# Nanobody swaps against a PadR-domain protein

The target was a transcription regulator PadR N-terminal domain-containing protein from Bradyrhizobium sp. LTSP849.

Target sequence: MISRLEELMLHIVLRGQGEATATDVQGQLSDAEGRERSFGAVFTTLDRMSAKKLVMWRKGTAQSRPGGRAPRLYEITGAGRAALDEAFRARQFASGFDAAPGLRGAKP

Starting nanobody binder, numbered sequentially along the chain: QVQLQESGGGLVQAGGSLRLSCVASGRSISDDPMVWFRQAPGKERKFVAAIGFAGTIYAESVKGRFTISRDNAKNTVHLQMNSLKPEDTAVYYCHSVYILTNEHYWGKGTQVTVSS

Backbone model:
Amino acid sequence: MISRLEELMLHIVLRGQGEATATDVQGQLSDAEGRERSFGAVFTTLDRMSAKKLVMWRKGTAQSRPGGRAPRLYEITGAGRAALDEAFRARQFASGFDAAPGLRGAKP
Amino acid sequence: QVQLQESGGGLVQAGGSLRLSCVASGRSISDDPMVWFRQAPGKERKFVAAIGFAGTIYAESVKGRFTISRDNAKNTVHLQMNSLKPEDTAVYYCHSVYILTNEHYWGKGTQVTVSS
Repeated sequence: MISRLEELMLHIVLRGQGEATATDVQGQLSDAEGRERSFGAVFTTLDRMSAKKLVMWRKGTAQSRPGGRAPRLYEITGAGRAALDEAFRARQFASGFDAAPGLRGAKP
Repeated sequence: QVQLQESGGGLVQAGGSLRLSCVASGRSISDDPMVWFRQAPGKERKFVAAIGFAGTIYAESVKGRFTISRDNAKNTVHLQMNSLKPEDTAVYYCHSVYILTNEHYWGKGTQVTVSS
């Protein structure tokens, strides 16, 4: 089963619809965790996830900004989607009884 | 913030069909797992069906009779309920979890009553 960090990053890659860069993942992950993650840590984790076949990437178009290098564009794989499903099922079973107090639309 | 609104419930005879809808507003749910739960009077809320990232999952009691689907253009999840039985009588709730924040959202529910 994937870690919570891998789960968040997979979800961000999924929402990027095949266009997520490491910078996109870094920004969204930092927002989700409420703290900044270094680019190097994010890039290293994406490499590990690629080695696990959870994501793949292709070369994007060179950017016009300073540094102008083509970014990697990450896409979730079928194995990545299956890993998200496994994590979701585990989380749903763990939280299905004790969903946070004040659930909207709770008990009639 | 996500608001979920169920509709499509009602009274139906055993063997009949209903189609429930859950419309989301405030955020796209196209990449979120969506779950249907039901709660019969005096009973705990029970899992019915889910549509996840790779596939669908059904409670054994509804397999082959219920089908969950989504319509991303309308930000809606459906539950097609066929061959309904009196034991399917319950309030049906739509549920969403936003993975990035782990926030849980529930609709207000729709009553389904299956008569003999």

All structures and binding effects described here were computed rather than measured.

## Isoleucine 57 to arginine, leucine 100 to isoleucine

This mutant was predicted to bind about as well as the starting design, which remained the current lead. In CDR2, Arg57 still lay against target Arg89 and added a hydrogen bond to target Gln92, but brought like charges together. In CDR3, Ile100 kept target His11 while trading Ile12 for Leu8 and Ala32. Gains and costs may have cancelled.

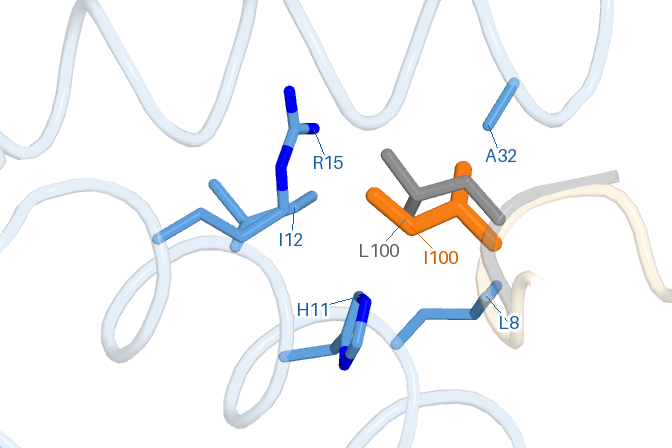
Leucine 100 to isoleucine near target Leu8, His11, Ile12 and Ala32, with the old side chain gray, the new one orange and target residues blue. Only one of the repeated predictions is pictured each time, with dashes for its possible hydrogen bonds; a bond that most other predictions lack is treated as absent in the text.

## Proline 33 to alanine, tyrosine 98 to leucine

These swaps were predicted to destabilize the complex and were dropped. Pro33 in CDR1 had rested on target Phe88, while Tyr98 in CDR3 only grazed target His11 and Arg15. The mutant could not be placed reliably, leaving the cause uncertain, though proline's rigidity may have helped shape its loop.

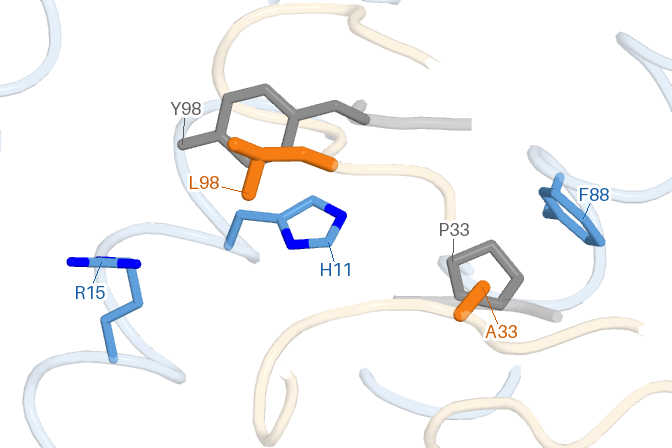
Proline 33 to alanine and tyrosine 98 to leucine, with target His11, Arg15 and Phe88.

## Phenylalanine 53 to leucine

The swap left predicted binding essentially unchanged and was not kept. Phe53 in CDR2 had spanned target His11, Leu14, Arg81, Leu84 and Asp85. Leucine retained the middle three and a backbone hydrogen bond to Asp85, but lost the one to Arg81. Binder Val97 newly met target Phe88, perhaps compensating.

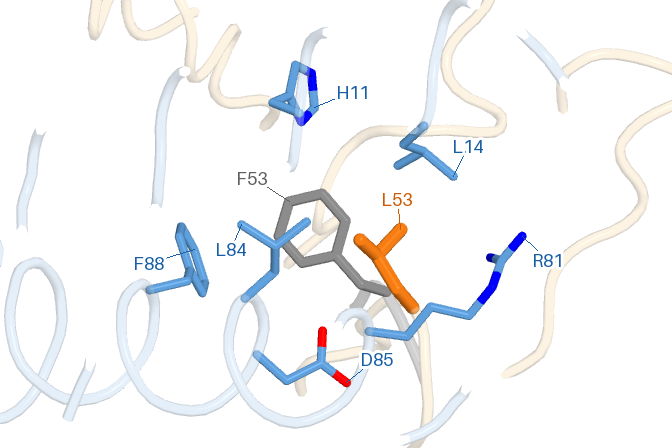
Phenylalanine 53 to leucine among target His11, Leu14, Arg81, Leu84 and Asp85.

## Proline 33 to leucine, phenylalanine 53 to lysine

This mutant was far inferior to the current lead by the score. No dependable pose emerged. A charged lysine would plausibly fit poorly among target Leu14, Leu84 and Arg81, but removing the proline from target Phe88 could also have been responsible.

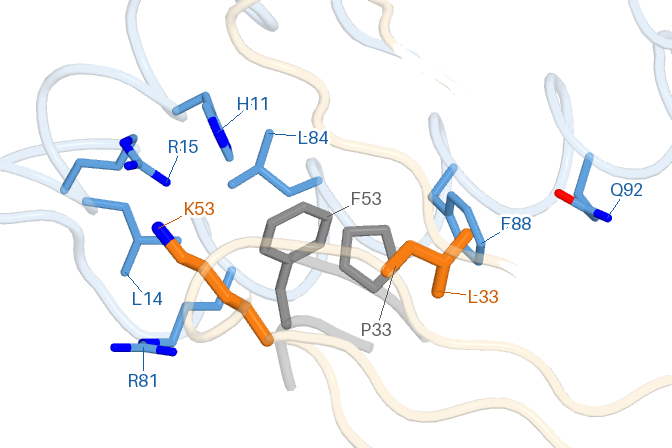
Proline 33 to leucine and phenylalanine 53 to lysine, laid onto the earlier pose near target Leu14, Arg81, Leu84 and Phe88.

## Isoleucine 57 to tyrosine

Tyrosine was predicted to stabilize the complex, and this mutant became the current lead. Isoleucine had touched only target Arg89. The longer, hydroxyl-bearing side chain kept that contact and also reached target Asp85, packing against it and forming a hydrogen bond, which probably explained the gain. The binder shifted too, moving its Arg27 away from the like-charged target Arg15 and its Trp106 off target Leu103.

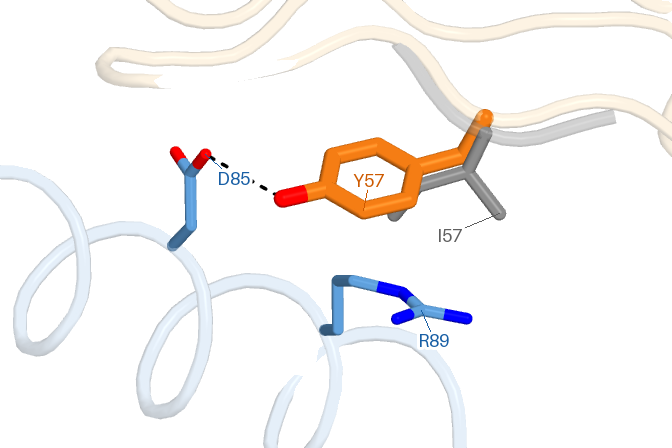
Isoleucine 57 to tyrosine beside target Asp85 and Arg89.

## Tyrosine 57 to valine

The valine mutant was predicted to bind much worse than the current lead. It still touched target Arg89 but lost both the packing and the hydrogen bond at Asp85, supporting the idea that this position benefited from reaching both residues.

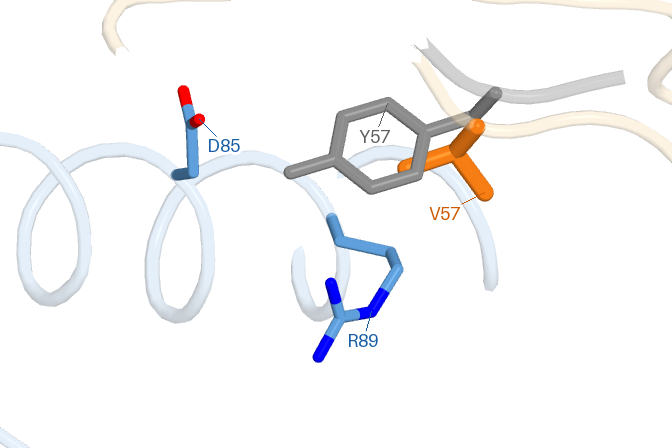
Tyrosine 57 to valine beside target Asp85 and Arg89.

## Proline 33 to isoleucine, phenylalanine 53 to isoleucine

Together, these swaps were expected to hurt badly. The binder's placement became uncertain. Both replacements were hydrophobic, suggesting that hydrophobicity alone could not reproduce the fit of proline on target Phe88 and phenylalanine against target Leu14 and Leu84.

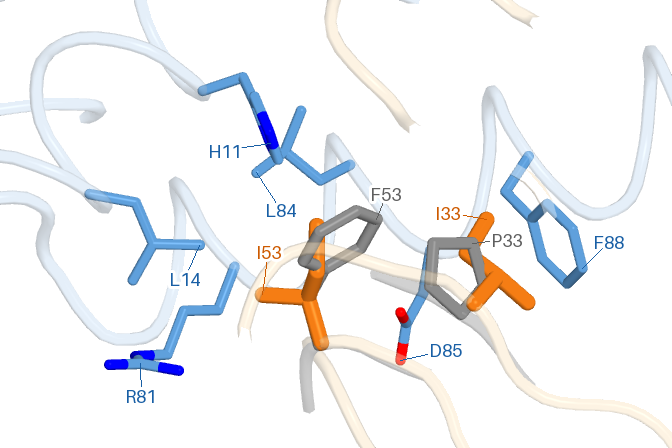
Isoleucine replacing proline 33 and phenylalanine 53, laid onto the earlier pose near target Leu14, Leu84 and Phe88.

## Tyrosine 57 to glutamine, leucine 100 to glycine

A large destabilization was predicted for this pair. The mutant gave no trustworthy pose. It removed both the ring lying on target Asp85 and Arg89 and the side chain covering target His11 and Ile12, so either loss could have mattered.

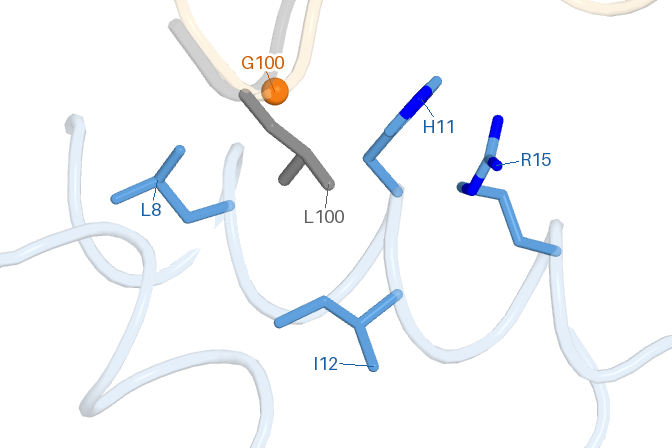
Leucine 100 to glycine, laid onto the earlier pose near target Leu8, His11, Ile12 and Arg15.

## Alanine 54 to tryptophan

This CDR2 swap was inferior by the score and was set aside. Tryptophan preserved alanine's contact with target Arg81 and backbone hydrogen bond to Asp85, and extended to target Gly78 and Ala82. The added contacts did not explain the decline.

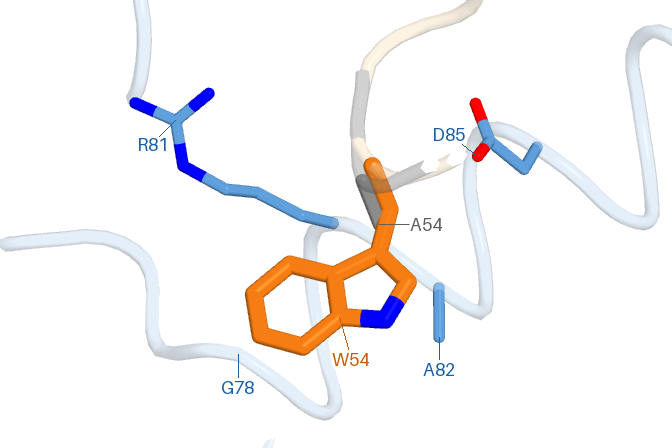
Alanine 54 to tryptophan near target Gly78, Arg81, Ala82 and Asp85.

## Aspartate 31 to lysine, glycine 52 to aspartate

Much worse binding was predicted for this mutant. Asp31 in CDR1 had brushed target His11, Leu14 and Arg15, and Gly52 in CDR2 lay near target Asp85. Each swap could have put a charge beside a like one, but without a credible pose, repulsion remained a guess.

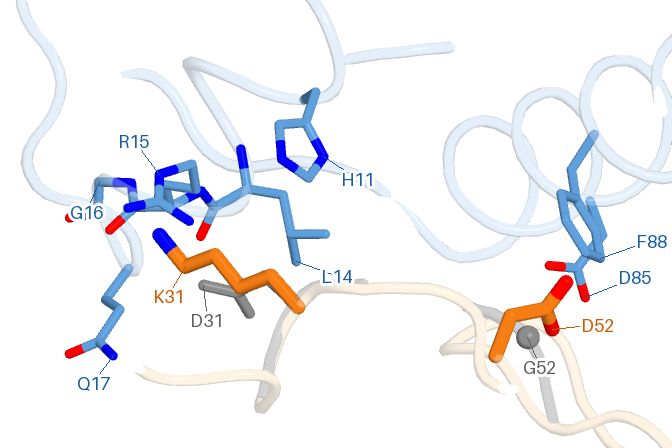
Aspartate 31 to lysine and glycine 52 to aspartate, laid onto the earlier pose near target Arg15 and Asp85.

## Phenylalanine 53 to tyrosine, histidine 104 to glutamine

This mutant was predicted to bind better and took over as the current lead. Tyr53 kept both backbone hydrogen bonds, added a hydrogen bond to target His11 and reached target Phe88. In CDR3, His104 had skimmed target Arg104, whereas glutamine made no lasting contact. As the binder repositioned, its Tyr98 gained a hydrogen bond to target Arg15 and its Ala54 lost one to target Asp85. Neither swap could be credited alone.

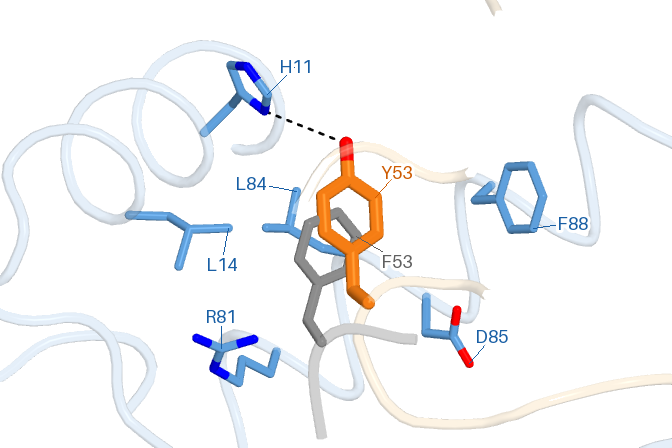
Phenylalanine 53 to tyrosine among target His11, Leu14, Arg81, Asp85 and Phe88.

## Glycine 52 to leucine, tyrosine 53 to phenylalanine

The pair was far superior by the score, giving a new current lead that retained Tyr57 and Gln104. Where glycine had hardly reached the target, Leu52 nestled against target Asp85, Phe88 and Arg89, apparently filling spare room on that helix. Phe53 gave up the hydrogen bond to target His11 and resumed its earlier packing. In the adjusted pose, binder Val97 and Ile99 met target Phe88, and binder Ala54 regained its backbone bond to target Asp85.

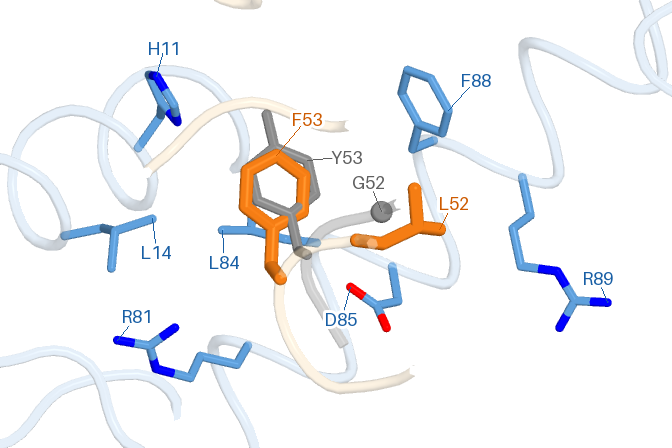
Glycine 52 to leucine and tyrosine 53 to phenylalanine, with target His11, Asp85, Phe88 and Arg89.

## Aspartate 32 to serine, valine 35 to arginine

These CDR1 swaps were expected to hurt and were not adopted. Ser32 lost aspartate's faint contact with target His11. Arg35 stayed on target Phe88 and hydrogen-bonded to Gln92, but binder Phe53 left target His11 and binder Leu100 left target Leu8. The new bond may not have repaid that disturbed packing.

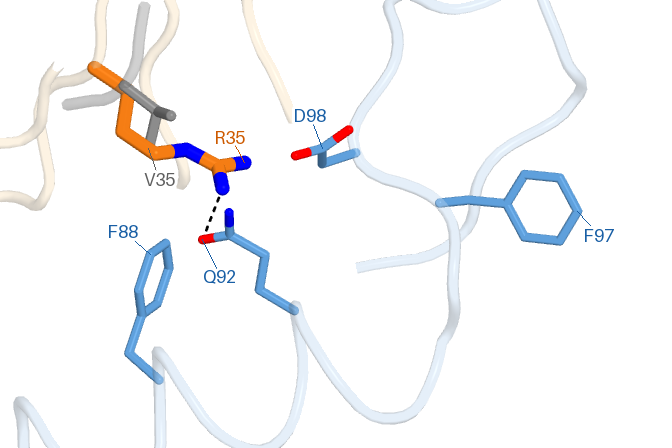
Valine 35 to arginine near target Phe88, Gln92 and Phe97.

## Isoleucine 99 to arginine, leucine 100 to glycine

Changing these CDR3 neighbors was predicted to destabilize the complex severely. Arg99 hydrogen-bonded to target His11 but sat near the positive Arg15, and lost isoleucine's packing on target Glu7 and Phe88 and its backbone bond to Arg4. Gly100 hardly touched the target surface of Leu8, His11 and Ile12 that leucine had covered. Repulsion and lost packing probably both contributed.

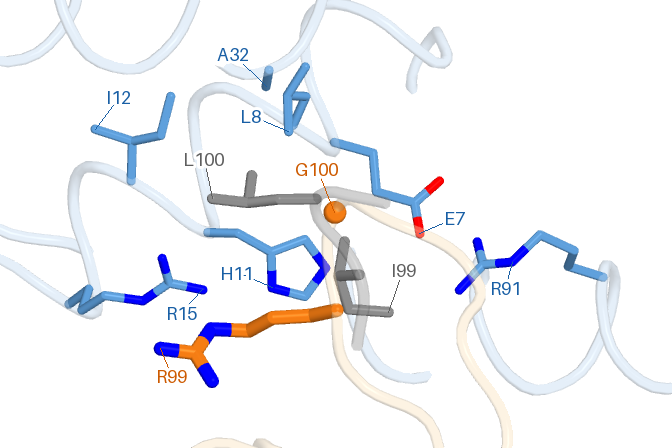
Isoleucine 99 to arginine and leucine 100 to glycine, with target Glu7, Leu8, His11, Ile12 and Arg15.

## Leucine 52 to glycine

With this swap, the mutant was predicted to bind far worse than the current lead. Glycine made only glancing contact with target Asp85, and binder Val97 and Ile99 also came off target Phe88. This single change isolated Leu52's value and suggested that it supported CDR3 packing as well as its own.

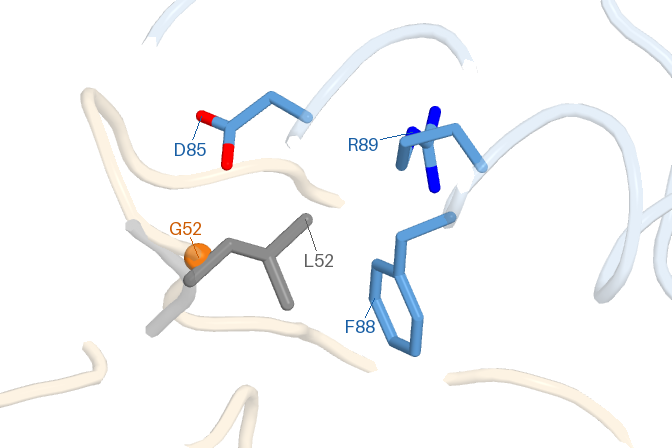
Leucine 52 to glycine beside target Asp85, Phe88 and Arg89.

## Aspartate 32 to glycine, leucine 100 to serine

By the score, this mutant was inferior to the current lead. Gly32 had no persistent contact, and the small, polar Ser100 gave up leucine's packing on target Leu8, His11 and Ile12. Binder Asp31 gained a salt bridge to target Arg15, apparently too little to offset the losses, which included binder Asn102's hydrogen bond to target Arg4.

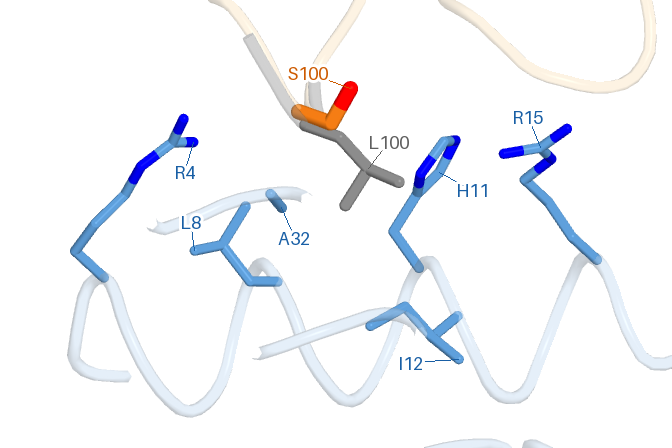
Leucine 100 to serine near target Arg4, Leu8, His11 and Ile12.

## Phenylalanine 53 to tryptophan, alanine 54 to isoleucine

These swaps were expected neither to help nor to hurt, so the current lead stood. Trp53 kept both backbone hydrogen bonds while exchanging target His11 and Leu14 for Phe88, and Ile54 added target Gly78 and Ala82. The binder seemed to accommodate the bulk by shifting, without net benefit.

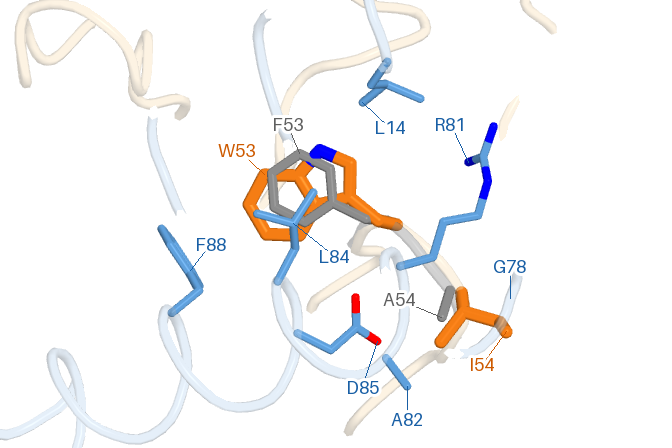
Phenylalanine 53 to tryptophan and alanine 54 to isoleucine, with target Gly78, Arg81, Ala82, Leu84 and Phe88.

## Phenylalanine 53 to leucine, tyrosine 98 to glutamine

This combination was predicted to bind much worse. Leu53 again lost target His11 and the backbone bond to Arg81, while Gln98 lost tyrosine's light contacts with target His11 and Arg15. The pose moved, taking binder Tyr57 off target Asp85. Leucine alone had been neutral in the starting design, so the cost may have come from Gln98, the pairing or the changed surroundings.

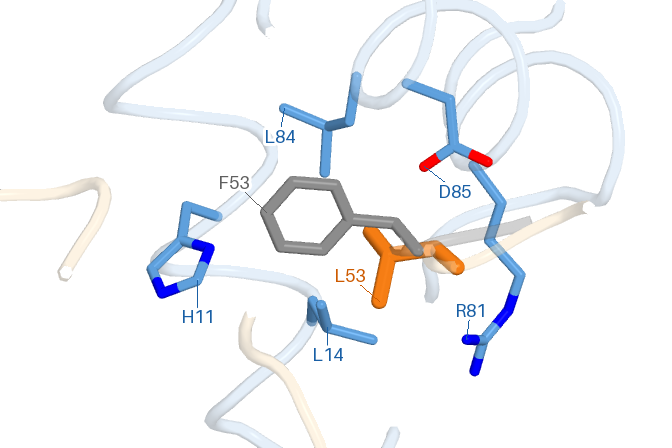
Phenylalanine 53 to leucine among target His11, Leu14, Arg81, Leu84 and Asp85.

## Phenylalanine 53 to glutamate, valine 97 to leucine

The mutant proved far inferior by the score. Glu53 formed a salt bridge with target Arg81 but lost packing on target His11, Leu84 and Asp85. In CDR3, Leu97 touched target Phe88 as valine had. The salt bridge probably could not replace the ring's broad contact, although the swaps were not separated.

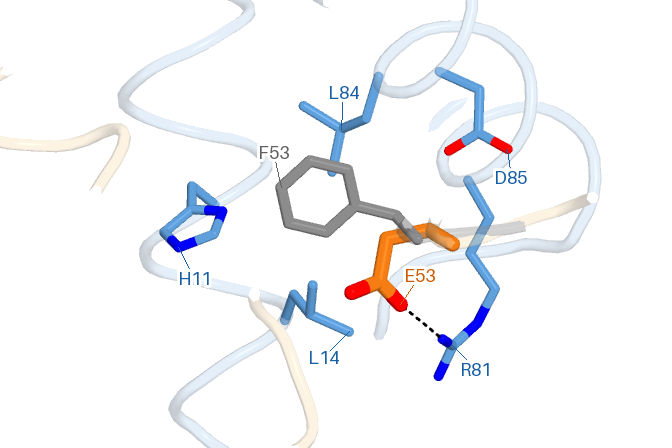
Phenylalanine 53 to glutamate among target His11, Leu14, Arg81, Leu84 and Asp85.

## What this target wants from a binder

The best design carried glycine 52 to leucine, isoleucine 57 to tyrosine and histidine 104 to glutamine. It was predicted to bind far better than the starting design, with a confidently modelled interface.

Final sequence: QVQLQESGGGLVQAGGSLRLSCVASGRSISDDPMVWFRQAPGKERKFVAAILFAGTYYAESVKGRFTISRDNAKNTVHLQMNSLKPEDTAVYYCHSVYILTNEQYWGKGTQVTVSS

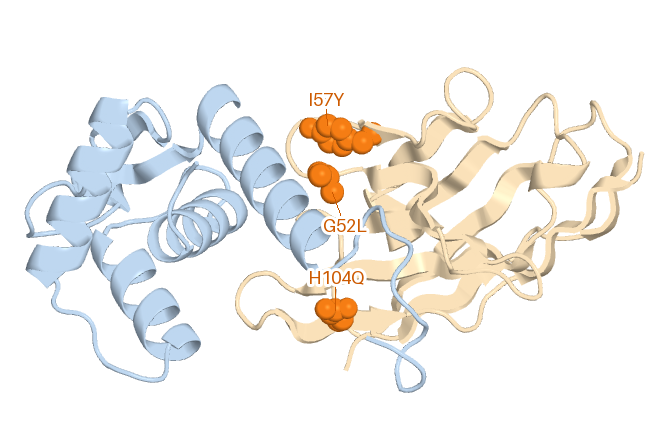
The final complex, with the target pale blue, the binder pale orange and side chains differing from the start as orange spheres.

The predictions favored close CDR2 packing along the target helix from Arg81 to Arg89. The clearest preferences were binder Leu52 against target Asp85, Phe88 and Arg89, and binder Tyr57 reaching Asp85. Binder position 53 suited an aromatic ring near target Leu14 and Leu84, while the backbone of binder residues 53 to 55 hydrogen-bonded to target Asp85. Gln104's own contribution remained unresolved.

Binder Pro33, Val35, Val97 and Ile99 supplied nonpolar contacts around target Phe88, and binder Leu100 covered target Leu8, His11 and Ile12. Framework Phe37 and Phe47 met target Phe97 but were never varied.

The predictions disfavored glycine at binder position 52, valine at 57 and tryptophan at 54. With less certainty, because these swaps came in pairs, they also argued against replacing Pro33, shrinking Leu100, charging position 53 and placing like charges near target Arg15 or Asp85.